Client: The target is an RNA polymerase sigma factor from Sphingomonadaceae: MTRFPDNQVTEHVPALLRYARSLLRDDSAAEDLVHDALVLAYTHADQYRPERSLRTWLFSILHNRFVSDVRQRGVRDRHLAAMAALPAETPPSEQETRLRLSEVERSLLELSDDQRAALHLVVCEGLSYQEAASALSIPIGTLISRISRARTRLRELDEREIGAPATPQLRIVKD

The starting minibinder is: SDDEDEEEREERREYLRQFLALLERVAGLLGDEQRREMERELARVERGRDDPNALAEALEVAMKIIRSILRQFDDVDDR

Consultant: Every structure and every change in binding here is a prediction, not a measurement.

Client: The first step is L59->I + M63->R. In helix 3, binder L59 rests on target R100 and L101, and M63 on target D158 and E161. Does this weaken the interaction?

Consultant: Yes, it is predicted to weaken it. I59 keeps its neighbors and adds target T97, but R63 leaves the acidic pair and lies near target R100. Repulsion may contribute, though neither substitution is isolated.

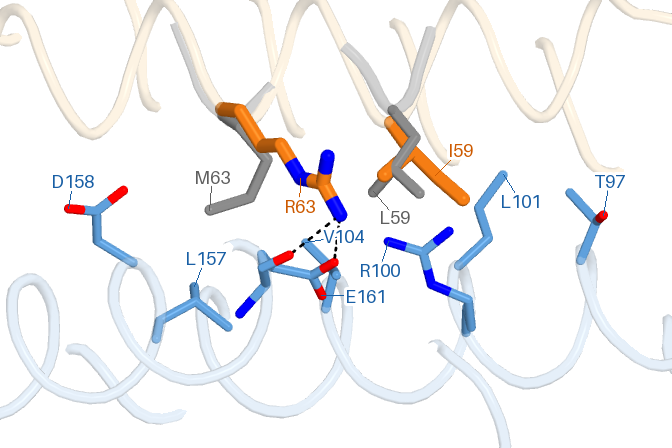
L59->I + M63->R near target R100, L101, D158 and E161, with old side chains gray, new ones orange and target residues blue. In every panel, a dashed line is a polar contact in that particular model; the text goes by what most predictions agree on, which may be fewer bonds.

Client: Binder I66, in helix 3, sits against target L154 and L157. Is I66->K an improvement over the incumbent?

Consultant: No, a large predicted step backward. K66 forms a salt bridge with target D158 but leaves both leucines. An exposed ion pair probably cannot repay the lost hydrophobic packing.

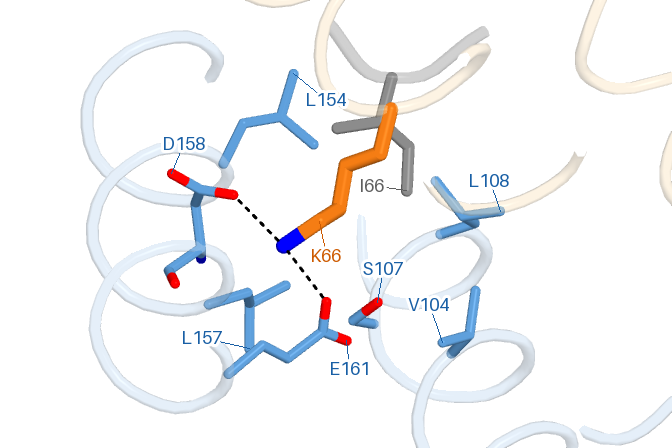
I66->K with target L154, L157 and D158.

Client: Next is R12->L + L30->A + L55->R. Binder R12 pairs with target E94, loop residue L30 grazes target C124, and L55 lies on target E94, R98 and L101. Stronger binder, weaker binder or no change?

Consultant: A much weaker binder, by prediction. L12 and A30 make no lasting contact. R55 takes over the E94 salt bridge but brings positive charge near target R98, and binder G28 loses its backbone hydrogen bond to target H120. Any of these could contribute.

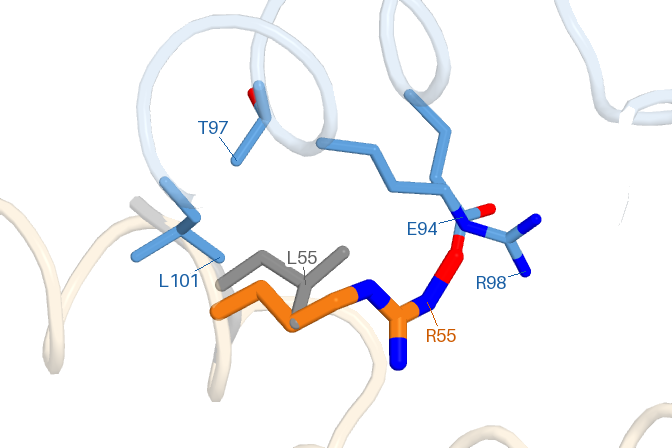
L55->R with target E94, R98 and L101.

Client: Binder R67, in helix 3, forms a salt bridge with target D158. Imagine the incumbent with only R67->D. How would affinity compare?

Consultant: Predicted affinity is lower. D67 puts a negative charge beside D158, so attraction likely turns into repulsion.

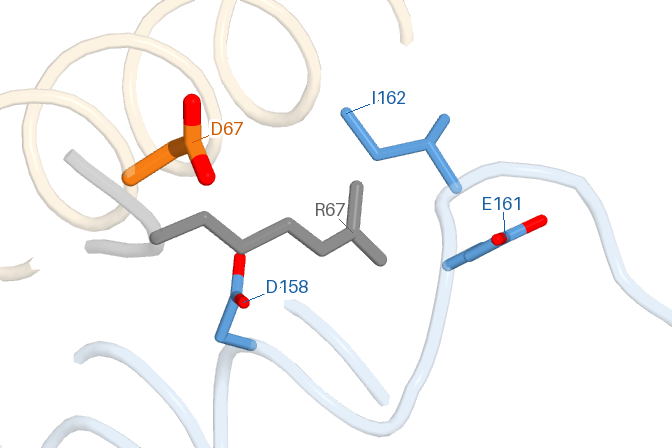
R67->D with target D158, E161 and I162.

Client: In helix 3, binder L55 touches target E94, R98 and L101, I69 touches target L154, and D75 has no stable partner. Does L55->Y + I69->L + D75->E weaken binding?

Consultant: No, predicted binding is essentially unaffected. Y55 adds target T97 and a hydrogen bond to R98, L69 stays on L154, and E75 remains free. The added contacts bring no net gain in this combination.

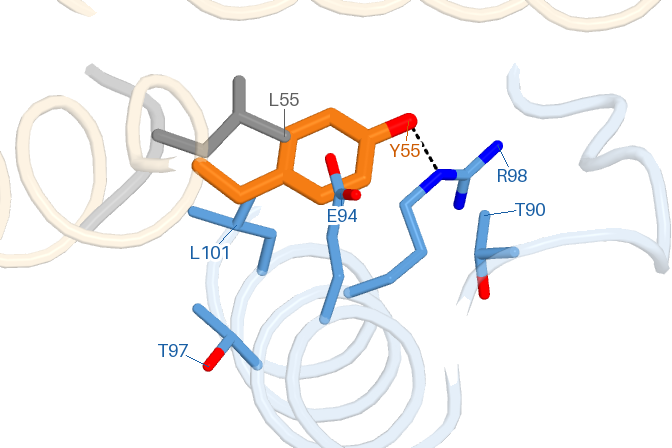
L55->Y with target E94, T97, R98 and L101.

Client: Binder F73, in helix 3, nestles among target L119, V123, I147 and R151. Is F73->Q an improvement?

Consultant: No, it is a major predicted setback. Q73 retains only L119 and R151, although binder D77 gains a hydrogen bond to target Y129. A polar amide probably suits this largely hydrophobic pocket poorly.

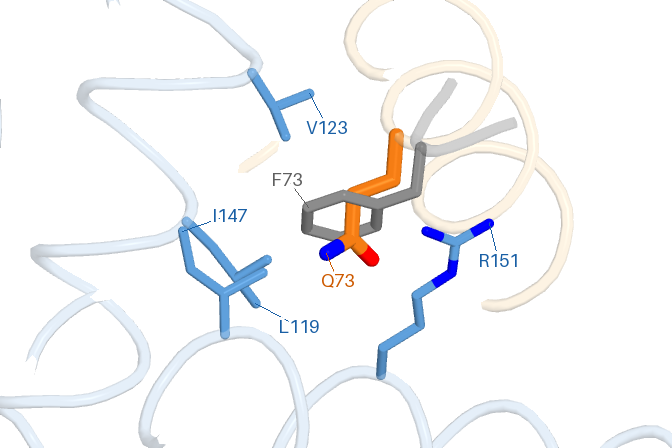
F73->Q with target L119, V123, I147 and R151.

Client: Binder G31, in the loop after helix 1, has no steady contact with the target. Which bin does G31->P belong in: stronger, weaker or unchanged?

Consultant: It is a stronger predicted binder and becomes the incumbent. P31 only brushes target V123 and C124, so contacts explain little. Proline restricts the backbone and may hold the loop in a shape suited to binding.

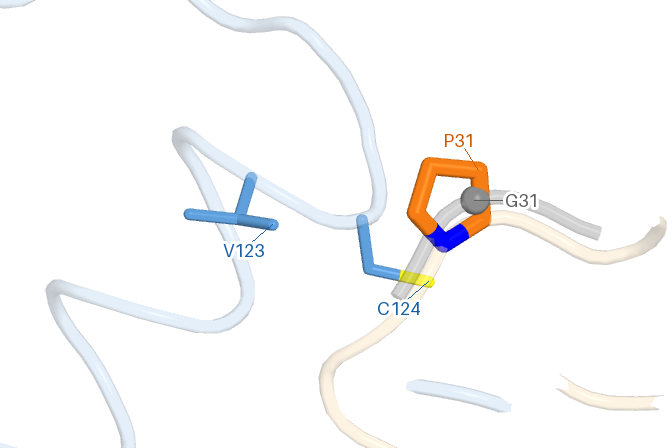
G31->P with target V123 and C124.

Client: Binder L29, in helix 1, lies against target L119 and H120 and shares a backbone hydrogen bond with target C124. Binder R67 pairs with target D158. How would affinity compare with L29->A + R67->M?

Consultant: It is predicted to be far lower. A29 hardly reaches those neighbors, and M67 touches D158 without a salt bridge. Lost packing and lost charge pairing may both matter.

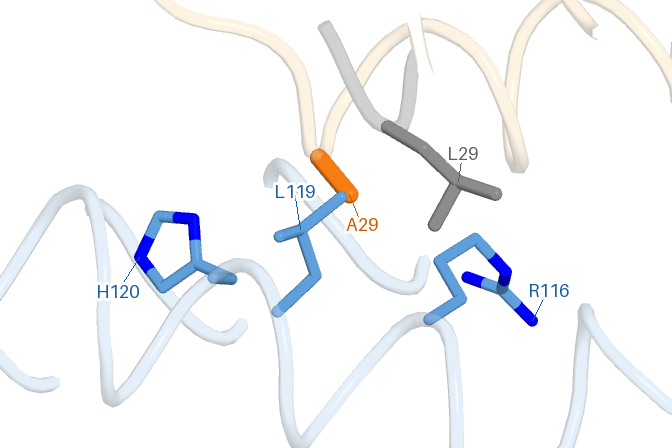
L29->A with target R116, L119 and H120.

Client: Binder F19, in helix 1, covers target L101, V104 and E105, while Q72, in helix 3, touches target V123. Does F19->H + Q72->E weaken the interaction?

Consultant: Yes, the prediction is a sharp weakening. H19 hydrogen bonds to E105 but leaves V104, and binder Y15 and L22 lose target L101 and L108, respectively. E72 stays on V123. A smaller, more polar ring may unsettle the hydrophobic cluster, but the new charge at 72 could also cost.

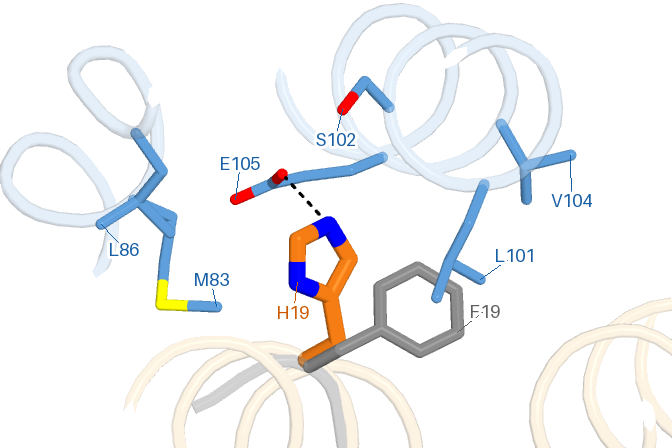
F19->H with target L101, V104 and E105.

Client: Binder L59 rests on target R100 and L101, and F73 occupies the pocket by target L119 and V123. Does L59->R + F73->E improve on the incumbent?

Consultant: No, it is predicted to be far worse. No reliable binding arrangement emerges, so there are no new contacts to interpret. Putting charges at both hydrophobic anchors is a plausible cause.

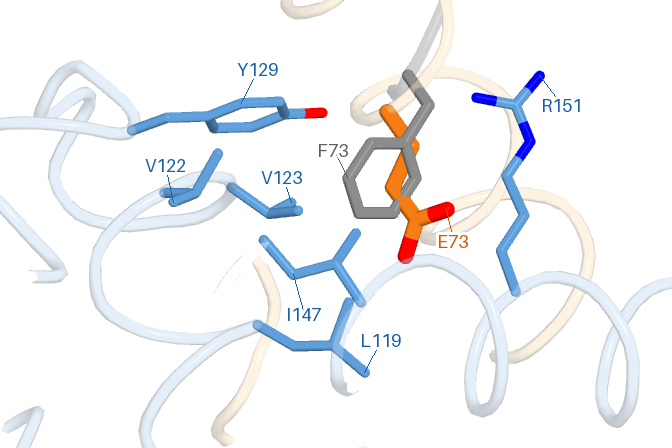
F73->E with target L119, V123, I147 and R151.

Client: In helix 1, binder R25 lies against the target's own R25, and G28 skims target H120 and C124. How would you sort R25->F + G28->F: stronger, weaker or no change?

Consultant: Stronger in the prediction, so both are carried forward. F25 spreads over target S22, L23, L24, R25 and R116. F28 covers target R21 and S22, and its backbone hydrogen bonds to H120. The pair likely helps by burying more surface and removing a repulsion, though their shares are unknown.

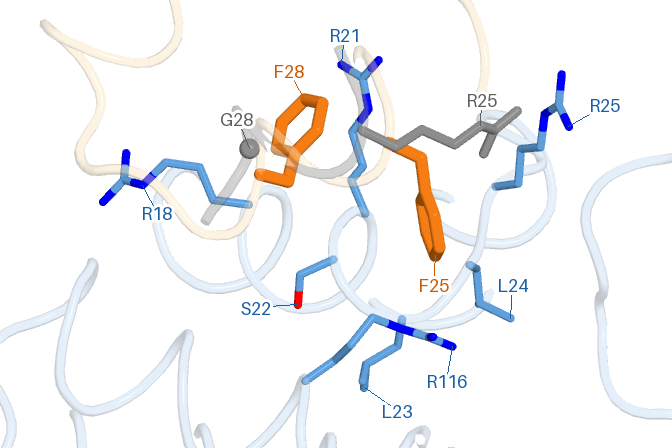
R25->F + G28->F with target R21, S22, L23, L24, R25 and R116.

Client: Binder Q18, in helix 1, leans on target M83. Imagine changing only Q18->R. What happens to affinity?

Consultant: Predicted affinity is roughly unchanged, and the incumbent stays. R18 makes only glancing contact with M83, suggesting that this contact contributes little.

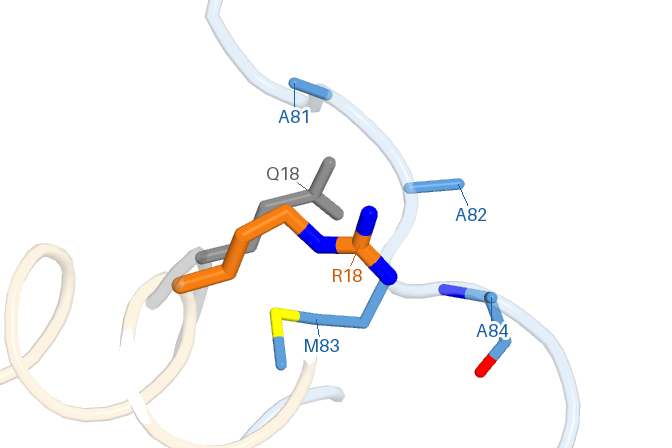
Q18->R with target A82, M83 and A84.

Client: Binder L59 contacts target R100 and L101, and D77, in helix 3, forms a salt bridge with target R151. Does L59->D + D77->Q weaken binding?

Consultant: Yes, predicted binding weakens. D59 pairs with R100 and still touches L101, but sits near target E161. Q77 scarcely reaches R151, which pairs with binder D74 instead. The new salt bridges apparently fail to offset the missing leucine, the repulsion or the loss at 77.

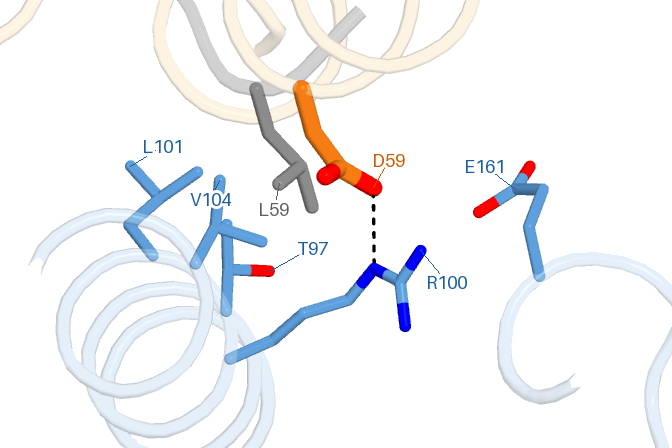
L59->D with target R100, L101 and E161.

Client: Binder A21, in helix 1, just grazes target R25. Is A21->Y an improvement?

Consultant: No, it is predicted to be on par and is not kept. Y21 lies against R25 and hydrogen bonds to its backbone. That bond may merely replace one with water.

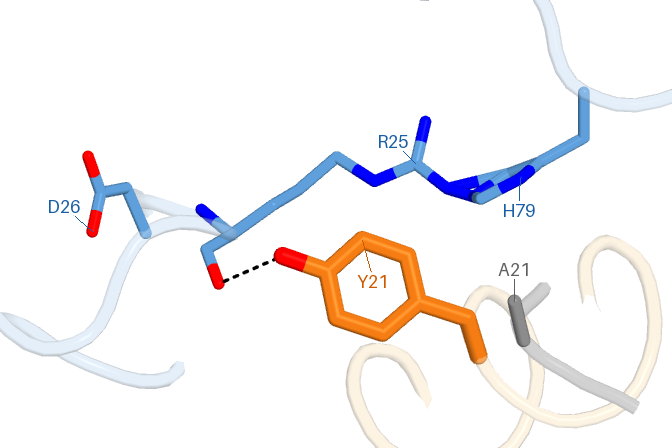
A21->Y with target R25, D26 and H79.

Client: In the incumbent, binder F19 touches target M83, L101, V104 and E105. Where does F19->Y fall: stronger, weaker or no change?

Consultant: No predicted change, so F19 stays. Y19 keeps L101 and E105, gives up M83 and V104, and hydrogen bonds to the L101 backbone. Histidine also lost V104, so that loss alone is unlikely to explain the earlier drop. A large aromatic ring may be what counts.

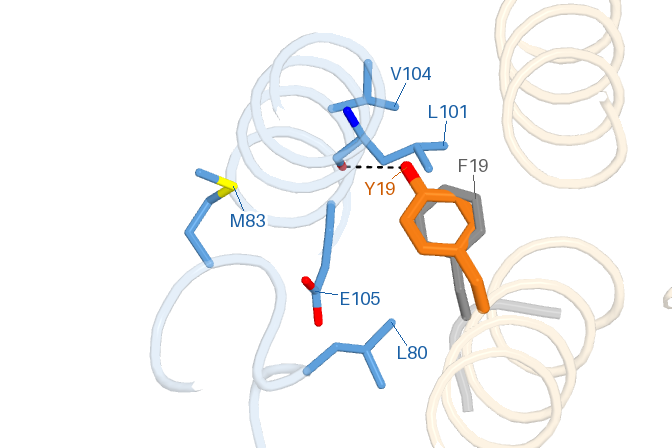
F19->Y with target M83, L101, V104 and E105.

Client: Binder Y15, in helix 1, touches target M83, L86 and L101. Binder L55 touches target E94 and L101, and F73 sits among target L119, V123, I147 and R151. How would affinity compare with Y15->F + L55->Y + F73->I?

Consultant: Predicted affinity is higher, and this becomes the incumbent. F15 lies on target R98 and L101, while Y55 spans E94, T97, R98 and L101. I73 keeps L119 and R151, and binder D74 and D77 gain bonds to target R155 and Y129, respectively. No substitution can take sole credit, and Y55 was earlier part of a neutral set. Since I73 touches the same residues as Q73 did, staying hydrophobic may matter more there than keeping the ring.

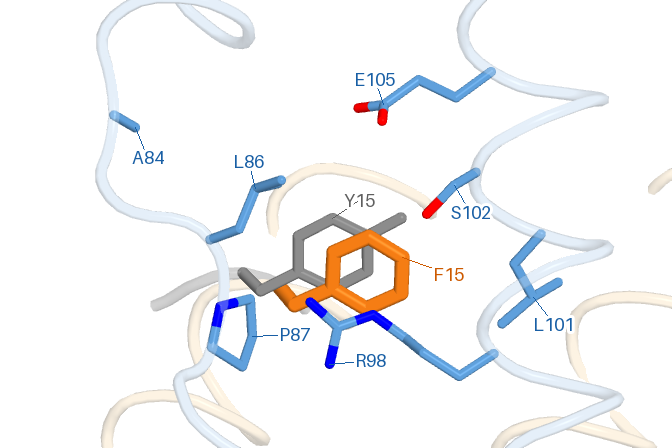
Y15->F with target L86, R98 and L101.

Client: Binder I69, in helix 3, meets target L154. Does I69->V weaken the interaction?

Consultant: No, it is essentially unaffected in the prediction, and I69 stays. V69 still reaches L154, as leucine did, although binder L29 loses touch with target H120. Position 69 seems tolerant of different aliphatic side chains.

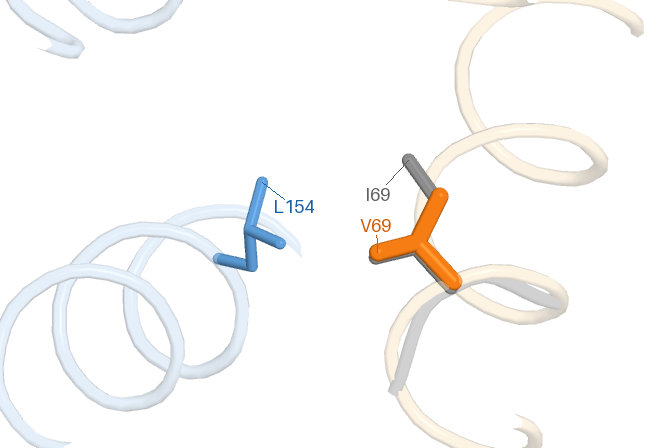
I69->V with target L154.

Client: Binder L23, in helix 1, brushes target L108, and L30 brushes target C124. Binder F28 covers target R21 and S22, with a backbone hydrogen bond to H120. Is L23->R + F28->H + L30->V an improvement?

Consultant: No, it is a large predicted step backward. H28 keeps those contacts and adds a hydrogen bond to the R21 backbone, V30 still skims C124, and R23 has no steady partner. Yet the binder shifts, pulling F15 and F19 off target L101. Local contacts explain this poorly, though losing L23 might disturb the binder's own packing.

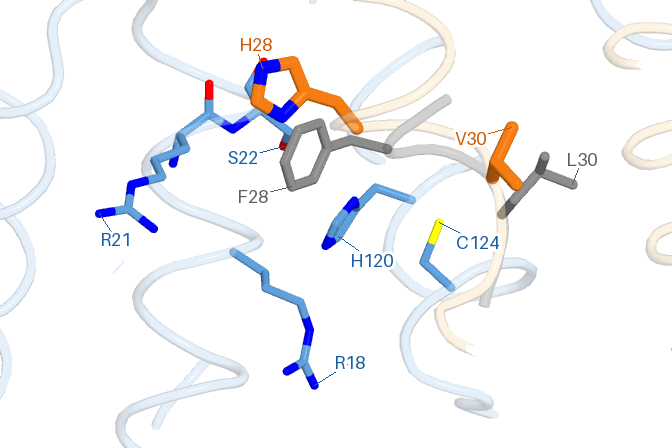
F28->H + L30->V with target R21, S22, H120 and C124.

Client: Which design is best overall?

Consultant: The incumbent, carrying Y15->F + R25->F + G28->F + G31->P + L55->Y + F73->I. It is predicted to bind far better than the start, with a confidently modelled interface.

Its sequence is: SDDEDEEEREERREFLRQFLALLEFVAFLLPDEQRREMERELARVERGRDDPNAYAEALEVAMKIIRSILRQIDDVDDR

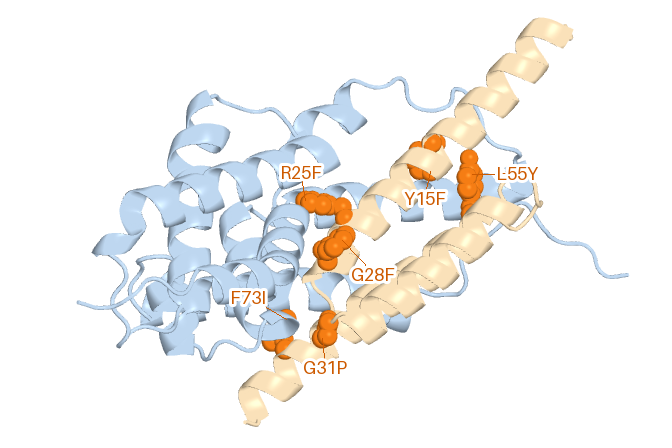
The whole final complex, with the target pale blue, the binder pale orange and the side chains that differ from the start as orange spheres.

Client: What does this target want from a binder?

Consultant: The predictions favor broad hydrophobic coverage from helices 1 and 3. Around target L101, they favor aromatics at binder 15 and 19, leucine at 59, and tyrosine or leucine at 55. Binder L22, V26 and I66 cover target L108, with I66 and L70 on target L154. Near target L119, they favor leucine at 29 and a hydrophobic residue at 73. Phenylalanines at 25 and 28 together extend the interface over target R21 to R25, and proline suits the loop at 31.

At the edges, they favor complementary charges, with binder R67 facing target D158, and binder D74 and D77 facing target R155 and R151. Binder positions 18, 21 and 69 tolerate the substitutions tried.

They disfavor lysine at 66, glutamine at 73 and aspartate at 67. Combinations that put charges at 55 or 59, or shrink L29, also fare poorly. Avoid trading hydrophobic packing for a salt bridge or hydrogen bond, since such trades repeatedly accompany weaker predicted binding.